The target is a glutaredoxin family protein from the Asgard group.

Target sequence: MHENLDFVKEDGEKNPCDIQVYALSTCGFCKRGLDFLRNNKITFRYIYVDQLKPDQRMKIKRDLRDKFEERLGFPFVVIDGGDKVLVGFTENKWKVAFLEA

Starting nanobody, numbered sequentially along the chain: QVQLQESGGGLVQAGGSLRLSCKASGITSSLLQVTWYRQAPGKERELVALIDFDGTTDTVDSVKGRFTISRDNVQNTVYLEMNNLKPEDTAVYYCNAIGLDNFEGYWGQGTQVTVSS

A model of the two together, with the target as the first chain:
């Protein structure tokens, strides 16, 4: 999703699913989520939405809200091209999604 | 305009308690993801506690069991309850909020907490 944006890829030892993380660079929940993926050696892509131009930020907000009908929150994680989403960092939900699948 | 105003800081003896408030204006607090940070003199700003828009919370290990973050959407305010305070908790405490409608970040001006031995 949003394949024209400059997502940063971090390669790990595990690649359980396709993971796209929409994050904010000053967001404490986002830091914990990215560190969870790093510490568990999981391959993922991320982008800091707050570092984009305002019109791109508004487009991402609209696209995520409209496509997934989820309340927006950060980190916003899109799994396998949109089959599943996670909103916010909750360690137990992320363990189930990424370590128990 | 979105504004955050911290209050509730002060001087307290070790073992004491304070409750910090972060009052939001210009935006409904249920649309905010809020994080408390602190910065001691000569140190980098560090994360202390966070509350998501759905009420999910987390705290760092150094304050777990002593600090509690909560939100009152009627008062449009996020609280940090600090119990069993220690001299190493001495810092300026800042609230940071991210508006989920616009992805903009906001900072308060900070409130001083000083814990004397």
């Amino acid at each position: 999703m949003h394949e024209n944006l400059d997502f940063v890829k971090e390669d790990g030892e595990k690649n359980p699913c396709d993971i796209q993380v929409y994050a904010l660079s000053t967001c404490g929940f986002c830091k914990r989520g990215l560190d969870f993926l790093r510490n568990n050696k999981i391959t993922f892509r991320y982008i800091y939405v707050d570092q984009l131009k305002p019109d791109q930020r508004m487009k991402i907000k609209r696209d995520l809200r409209d496509k997934f009908e989820e309340r927006l929150g950060f980190p916003f994680v899109v799994i396998d091209g949109g089959d599943k989403v996670l909103v916010g960092f909750t360690e137990n939900k992320w363990k189930v999604a990424f370590l128990e699948a | 305009q979105v504004q955050l105003q911290e209050s509730g800081g002060g001087l307290v003896q070790a073992g004491g308690s304070l409750r910090l408030s972060c009052k939001a204006s210009g935006i409904t607090s249920s649309l905010l993801q809020v994080t408390w940070y602190r910065q001691a003199p000569g140190k980098e700003r560090e994360l202390v506690a966070l509350i998501d828009f759905d009420g999910t919370t987390d705290t760092v290990d150094s304050v777990k069991g002593r600090f509690t973050i909560s939100r009152d959407n009627v008062q449009n305010t996020v609280y940090l309850e600090m119990n069993n305070l220690k001299p190493e908790d001495t810092a300026v405490y800042y609230c940071n909020a991210i508006g989920l409608d616009n992805f903009e970040g906001y900072w308060g001006q900070g409130t001083q907490v000083t814990v004397s031995s």

All structures and binding effects described here were computed, not measured.

The first mutant, Q33I+L100W, was predicted to bind less strongly than the starting nanobody. Both substitutions added hydrophobic surface, in CDR1 and CDR3 respectively. Neither design had a reliable pose, so contacts could not explain the difference, and the starting sequence remained the template for further changes.

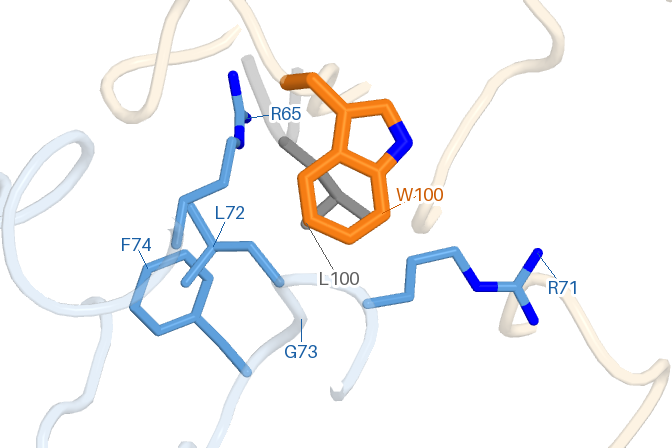
L100W with target R65, R71 and F74; in close-ups, old side chains are gray, new ones orange and target residues blue. These views use one predicted model apiece and draw its polar contacts as dashes; a bond that most other predictions lack is treated as absent in the text.

For T56V+G105A, the predicted result was a gain. The nanobody now settled into a defined pose, with A105 in CDR3 against target T26, while V56 in CDR2 made no consistent contact. Replacing glycine with alanine may have steadied CDR3, but the substitutions were not tested separately. This mutant became the template.

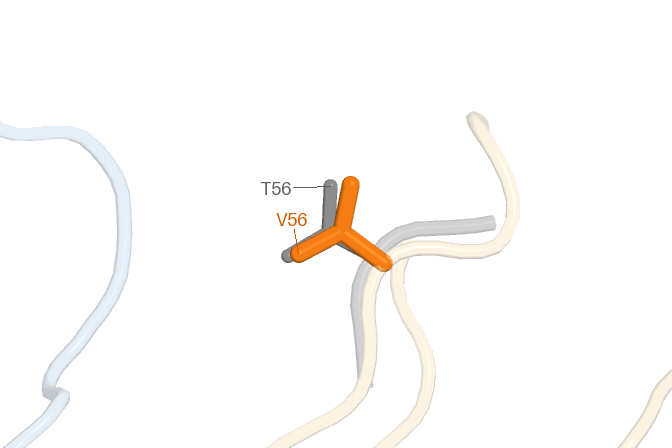
T56V, with the old binder laid onto the new pose and no target residue near enough to draw.

With Q33I+A105T, the modelled grip loosened. Q33 had rested on target F74 and hydrogen-bonded to its backbone; isoleucine, whose side chain cannot form that bond, lay against C27 instead. T105 stayed on target T26 and added a hydrogen bond, which apparently did not compensate.

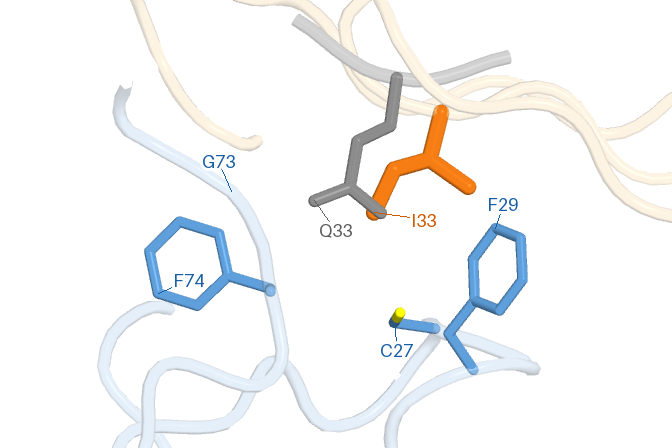
Q33I with target C27, F29 and F74.

Predicted binding after L50E+T59I was far worse than the template's, and the pose became uncertain. In CDR2, L50 had leaned on target F29, which T59 only grazed. A charge against that aromatic ring was the likelier problem, though the pair left this unproven.

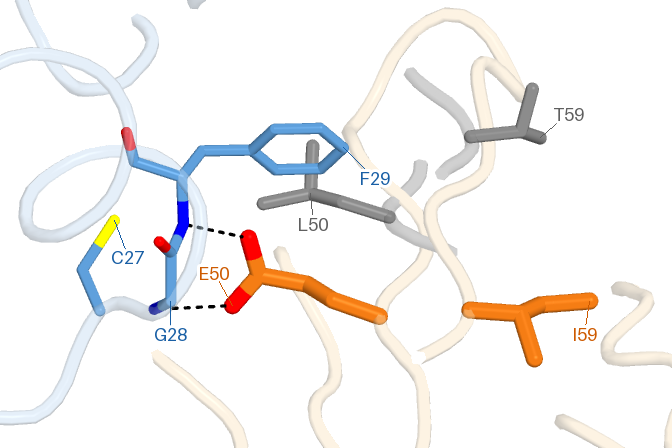
L50E+T59I with target C27, G28 and F29.

Compared with the template, N102D computed as a setback. This CDR3 residue lost its backbone hydrogen bond to target R57 and found no stable replacement. Elsewhere, binder L32 left target F74, while binder F53 gained contact with R71 and G73. An acid near an arginine sounds attractive, but no salt bridge to it appeared.

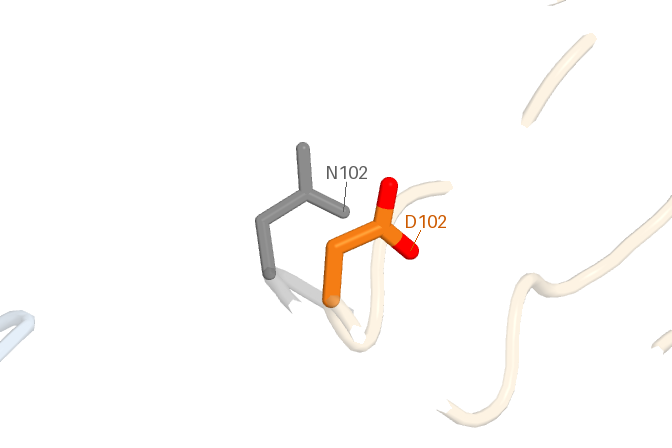
N102D, with no target residue near enough to draw.

The Q33V+F103E mutant was predicted to bind much less strongly and had no dependable pose. F103 in CDR3 had nestled among target L24, V49, K61, L72 and F74, a largely hydrophobic pocket poorly suited to glutamate. Valine also removed the polar group that Q33 had offered the F74 backbone, so either change could have contributed.

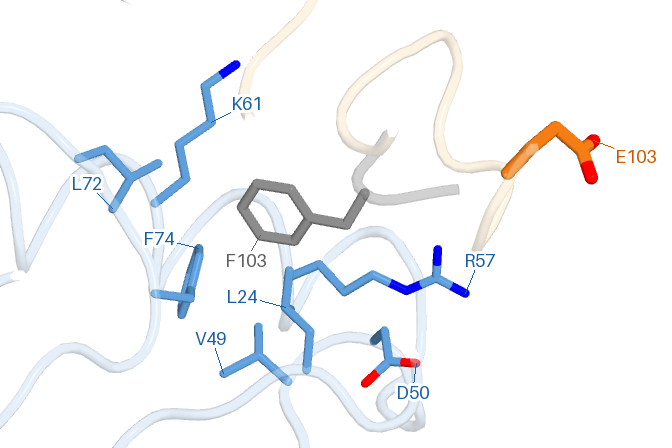
F103E, laid onto the earlier pose, with target L24, V49, K61, L72 and F74.

The prediction for D54G+L100F was essentially no change. Glycine gave up the CDR2 salt bridge to target R71, and binder E104 lost its bridge to R57. Meanwhile, F100 kept the backbone hydrogen bond to target K61 and added packing against K61, R65 and L72. Gains and losses may have cancelled, and the template was kept.

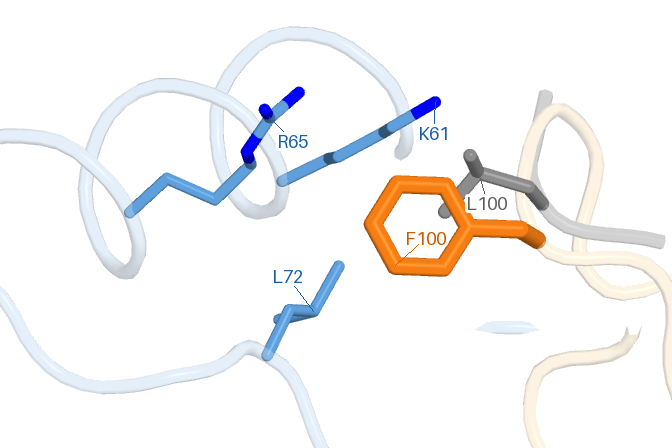
L100F with target K61, R65 and L72.

The computed grip of L50F+D101F loosened sharply, leaving no trustworthy pose. Phenylalanine at 50 put a bulkier group where leucine had met target F29, and at 101 it removed a CDR3 salt bridge to target K61. Crowding and the lost charge pair were both plausible causes.

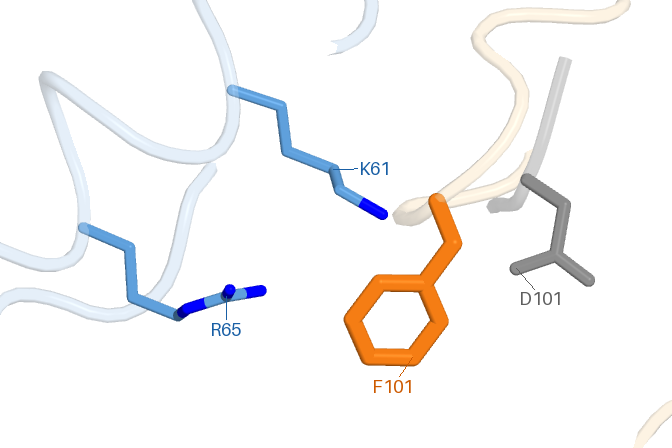
D101F with target K61 and R65.

After Q33E, predicted binding was far better than the template's. The pose shifted: where glutamine had bonded to the backbone of target F74, glutamate lay against C27 and hydrogen-bonded to the backbone of G28 and F29. These residues begin a helix, where exposed amide groups and a partial positive charge welcome a carboxylate, which probably explains the gain.

Binder F53 also gained packing on target R71 and G73 and a backbone hydrogen bond to R71. Binder D54 lost its packing on R71, and D101 its salt bridge to K61. Q33E was carried forward.

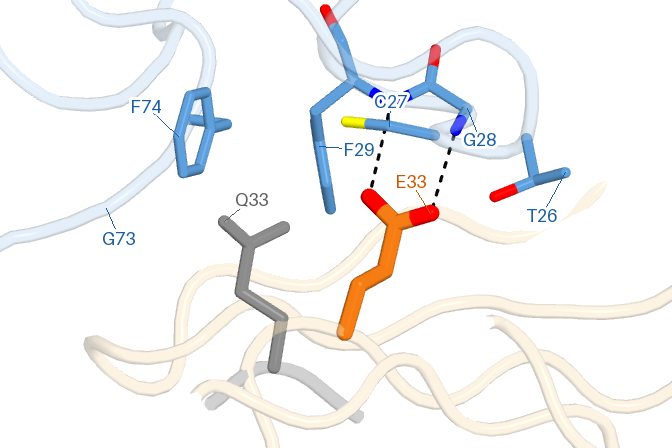
Q33E with target C27, G28, F29 and F74.

Against this new template, L32D+L50E was strongly negative for computed binding, and the pose was no longer well defined. L32 in CDR1 had covered target F74, and L50 had covered G28 and F29. Both nonpolar contacts were now assigned to acids, which are costly to bury without a polar partner.

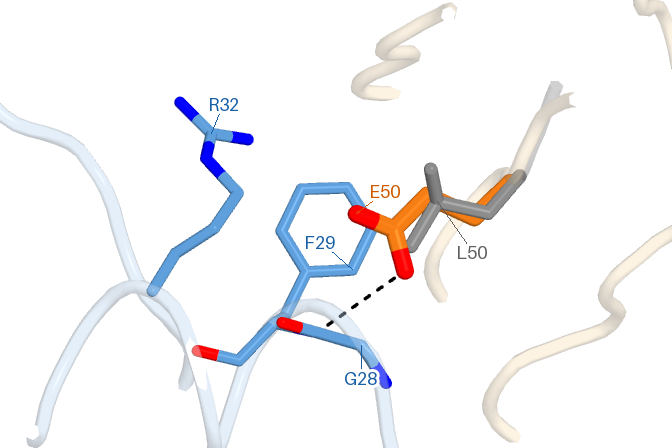
L50E with target G28, F29 and R32.

The D58E+N102D mutant was predicted to bind more strongly than the template. In CDR2, E58 kept the contact with target F29 and the salt bridge to R32, and its longer side chain also packed against R32. D102 retained the backbone hydrogen bond to target R57, although binder D101 lost its own to K61.

N102D alone had been unfavorable earlier, which might point to E58 as the helpful change, but the pose had since shifted and the credit could not be assigned. Both substitutions entered the template.

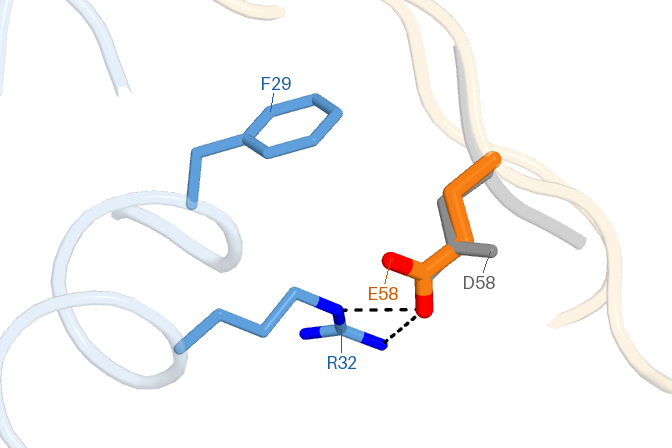
D58E with target F29 and R32.

For L50F alone, the prediction was a large loss. Leucine had fitted against target G28, F29 and R32, whereas phenylalanine touched only G28 and F29. That modest difference hardly explained so large a drop; the rigid ring may simply have been too bulky for a spot so close to the helix backbone.

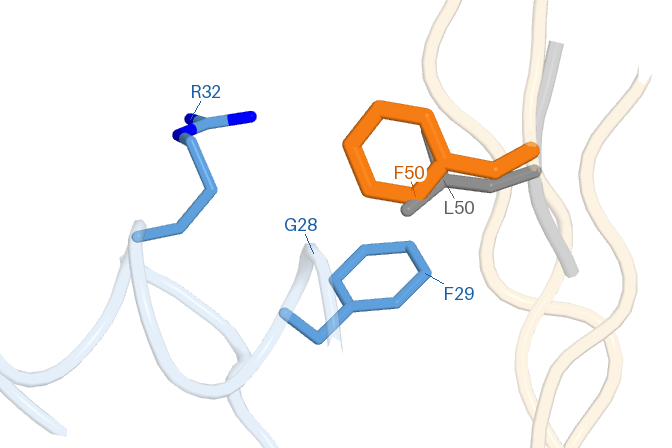
L50F with target G28, F29 and R32.

With F53D, the modelled grip neither tightened nor loosened appreciably. F53 had spread across target R71, G73, V87 and G88, with a backbone hydrogen bond to R71. Aspartate exchanged all this for a salt bridge to R71, while binder D54 gained packing there and L50 lost touch with target R32. Charge pairing seemed able to stand in for aromatic packing, but the template kept F53.

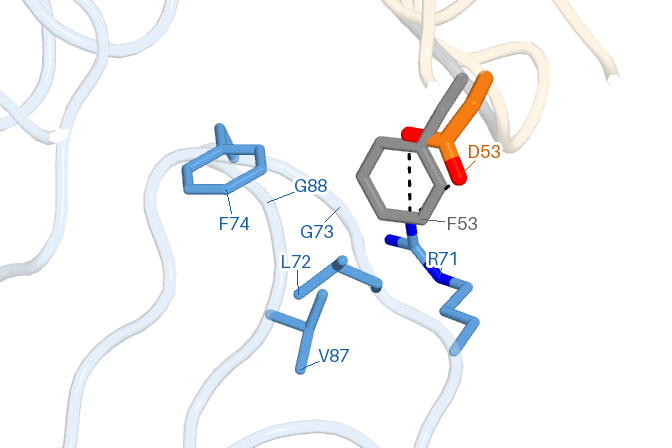
F53D with target R71, G73, V87 and G88.

Predicted binding after E33N+E58D was far worse than the template's. The shorter, neutral N33 lost the hydrogen bonds to the backbone of target G28 and F29 and only brushed C27, F29 and F74. D58 kept the salt bridge to target R32 but no longer packed on it. Given the effect of Q33E alone, losing E33 probably mattered more.

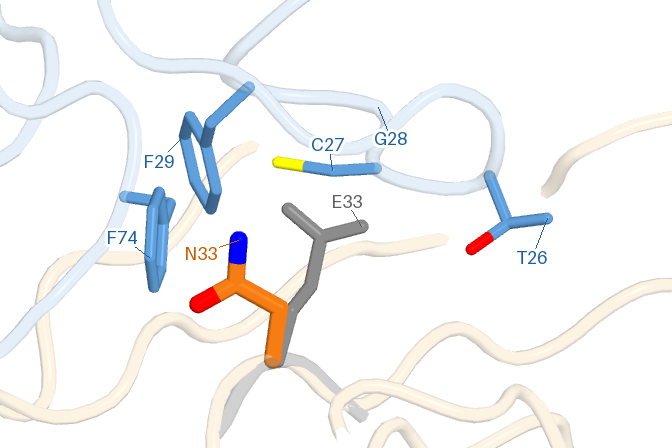
E33N with target C27, G28, F29 and F74.

Set against the template, L50I+T57S was about flat for computed binding and was not adopted. I50 stayed on target G28 and F29, and S57, like threonine before it, only skimmed F29. Isoleucine lost the R32 contact just as phenylalanine had, suggesting that size and shape at position 50 mattered more than that contact.

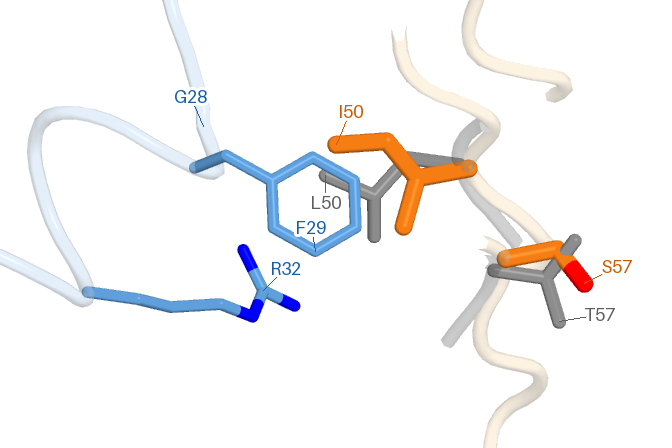
L50I+T57S with target G28, F29 and R32.

The F53Q+V56F mutant was predicted to bind less strongly than the template. Q53 stayed against target R71 and hydrogen-bonded to the L72 backbone, but left G73, V87 and G88. V56 had by now come to lie on target F29 and T90, and F56 kept only T90.

Binder L32 gained contact with target G73, and D101 regained its backbone bond to K61. However, binder L50, I98 and L100 lost their packing on target R32, L24 and K61, respectively, so the cost may have been spread across the interface.

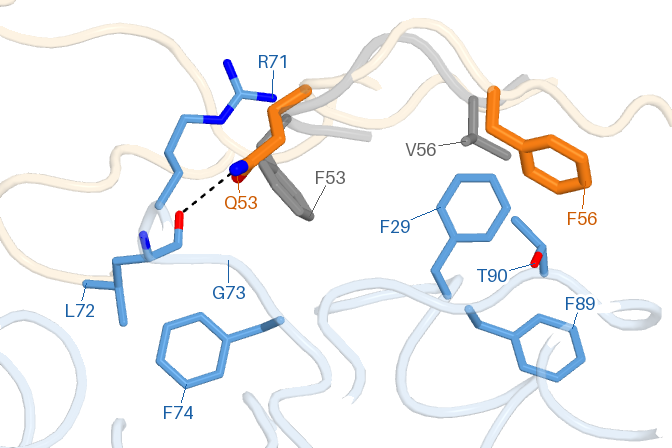
F53Q+V56F with target F29, R71, L72 and T90.

For I51R+F53Q, the predicted result was a loss. Position 51 in CDR2 hardly touched target F29 with either side chain. Q53 behaved as before, and the same packing by L50, I98 and L100 disappeared, although D101 recovered its salt bridge to target K61. Glutamine, never tested alone, may have fallen short because it offered neither the broad surface of phenylalanine nor the charge of aspartate.

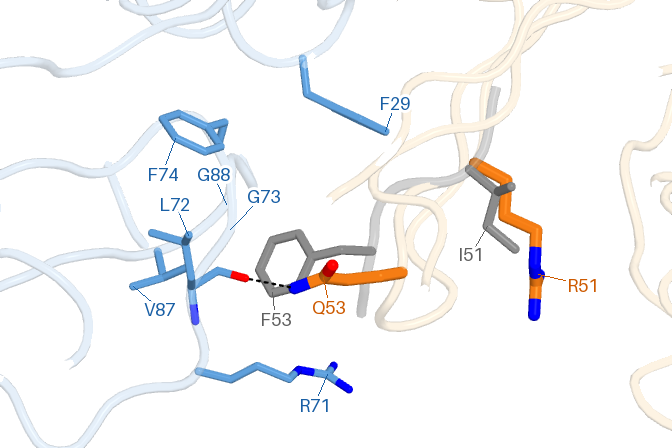
I51R+F53Q with target F29, R71, L72 and V87.

With L50M+I98H, the modelled grip loosened markedly. M50 touched the same target residues as leucine. In CDR3, I98 had packed on target L24, T26 and C27; histidine kept L24, reached D50 and hydrogen-bonded to T26, but gave up the packing on T26 and C27.

Binder framework residues T35 and Y37 gained hydrogen bonds to the backbone of target G28 and T26, respectively, while binder F53, V56 and L100 lost packing on G88, T90 and K61. The new polar contacts apparently did not replace the snug nonpolar fit, though neither substitution could be singled out.

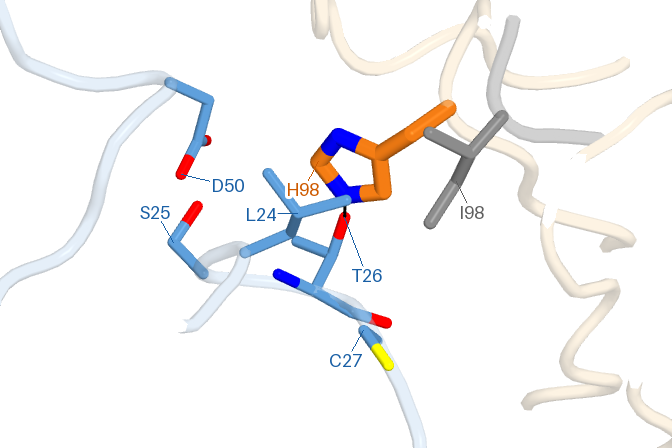
I98H with target L24, T26, C27 and D50.

The best design overall was therefore the template carrying Q33E, T56V, D58E, N102D and G105A. It had a confidently modelled interface and was predicted to bind far better than the starting nanobody.

Final sequence: QVQLQESGGGLVQAGGSLRLSCKASGITSSLLEVTWYRQAPGKERELVALIDFDGVTETVDSVKGRFTISRDNVQNTVYLEMNNLKPEDTAVYYCNAIGLDDFEAYWGQGTQVTVSS

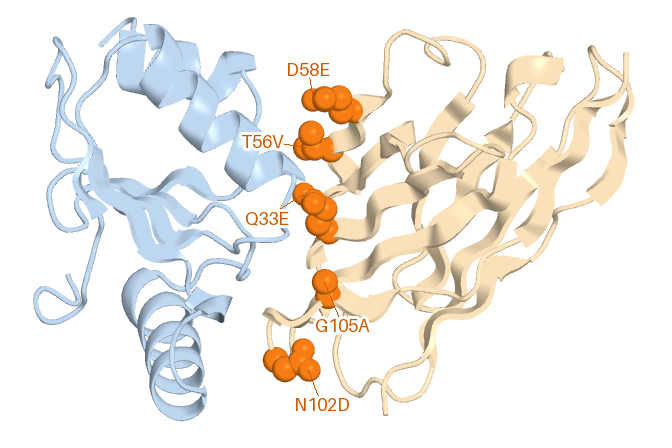
The final complex, with the target pale blue, the binder pale orange and side chains that differ from the start as orange spheres.

For this target, the predictions most clearly favor a glutamate at binder position 33, meeting the backbone of target G28 and F29. Beside it, position 50 suits leucine or isoleucine. The best design surrounds these with nonpolar contacts: binder L32 on target F74, V56 on F29 and T90, I98 on L24, T26 and C27, A105 on T26, and F103 in the pocket lined by L24, V49, L72 and F74. These were changed only in pairs, so their individual importance is less certain.

Around that core, the models accommodate acids facing the target's arginines, with binder E58 at R32, D54 at R71 and E104 at R57. Position 53 accepts either phenylalanine or aspartate. The predictions argue against an aromatic ring at 50 and, on the evidence of paired substitutions, against acids at 32, 50 or 103, short or hydrophobic side chains at 33, and trading close packing for hydrogen bonds at 53 or 98.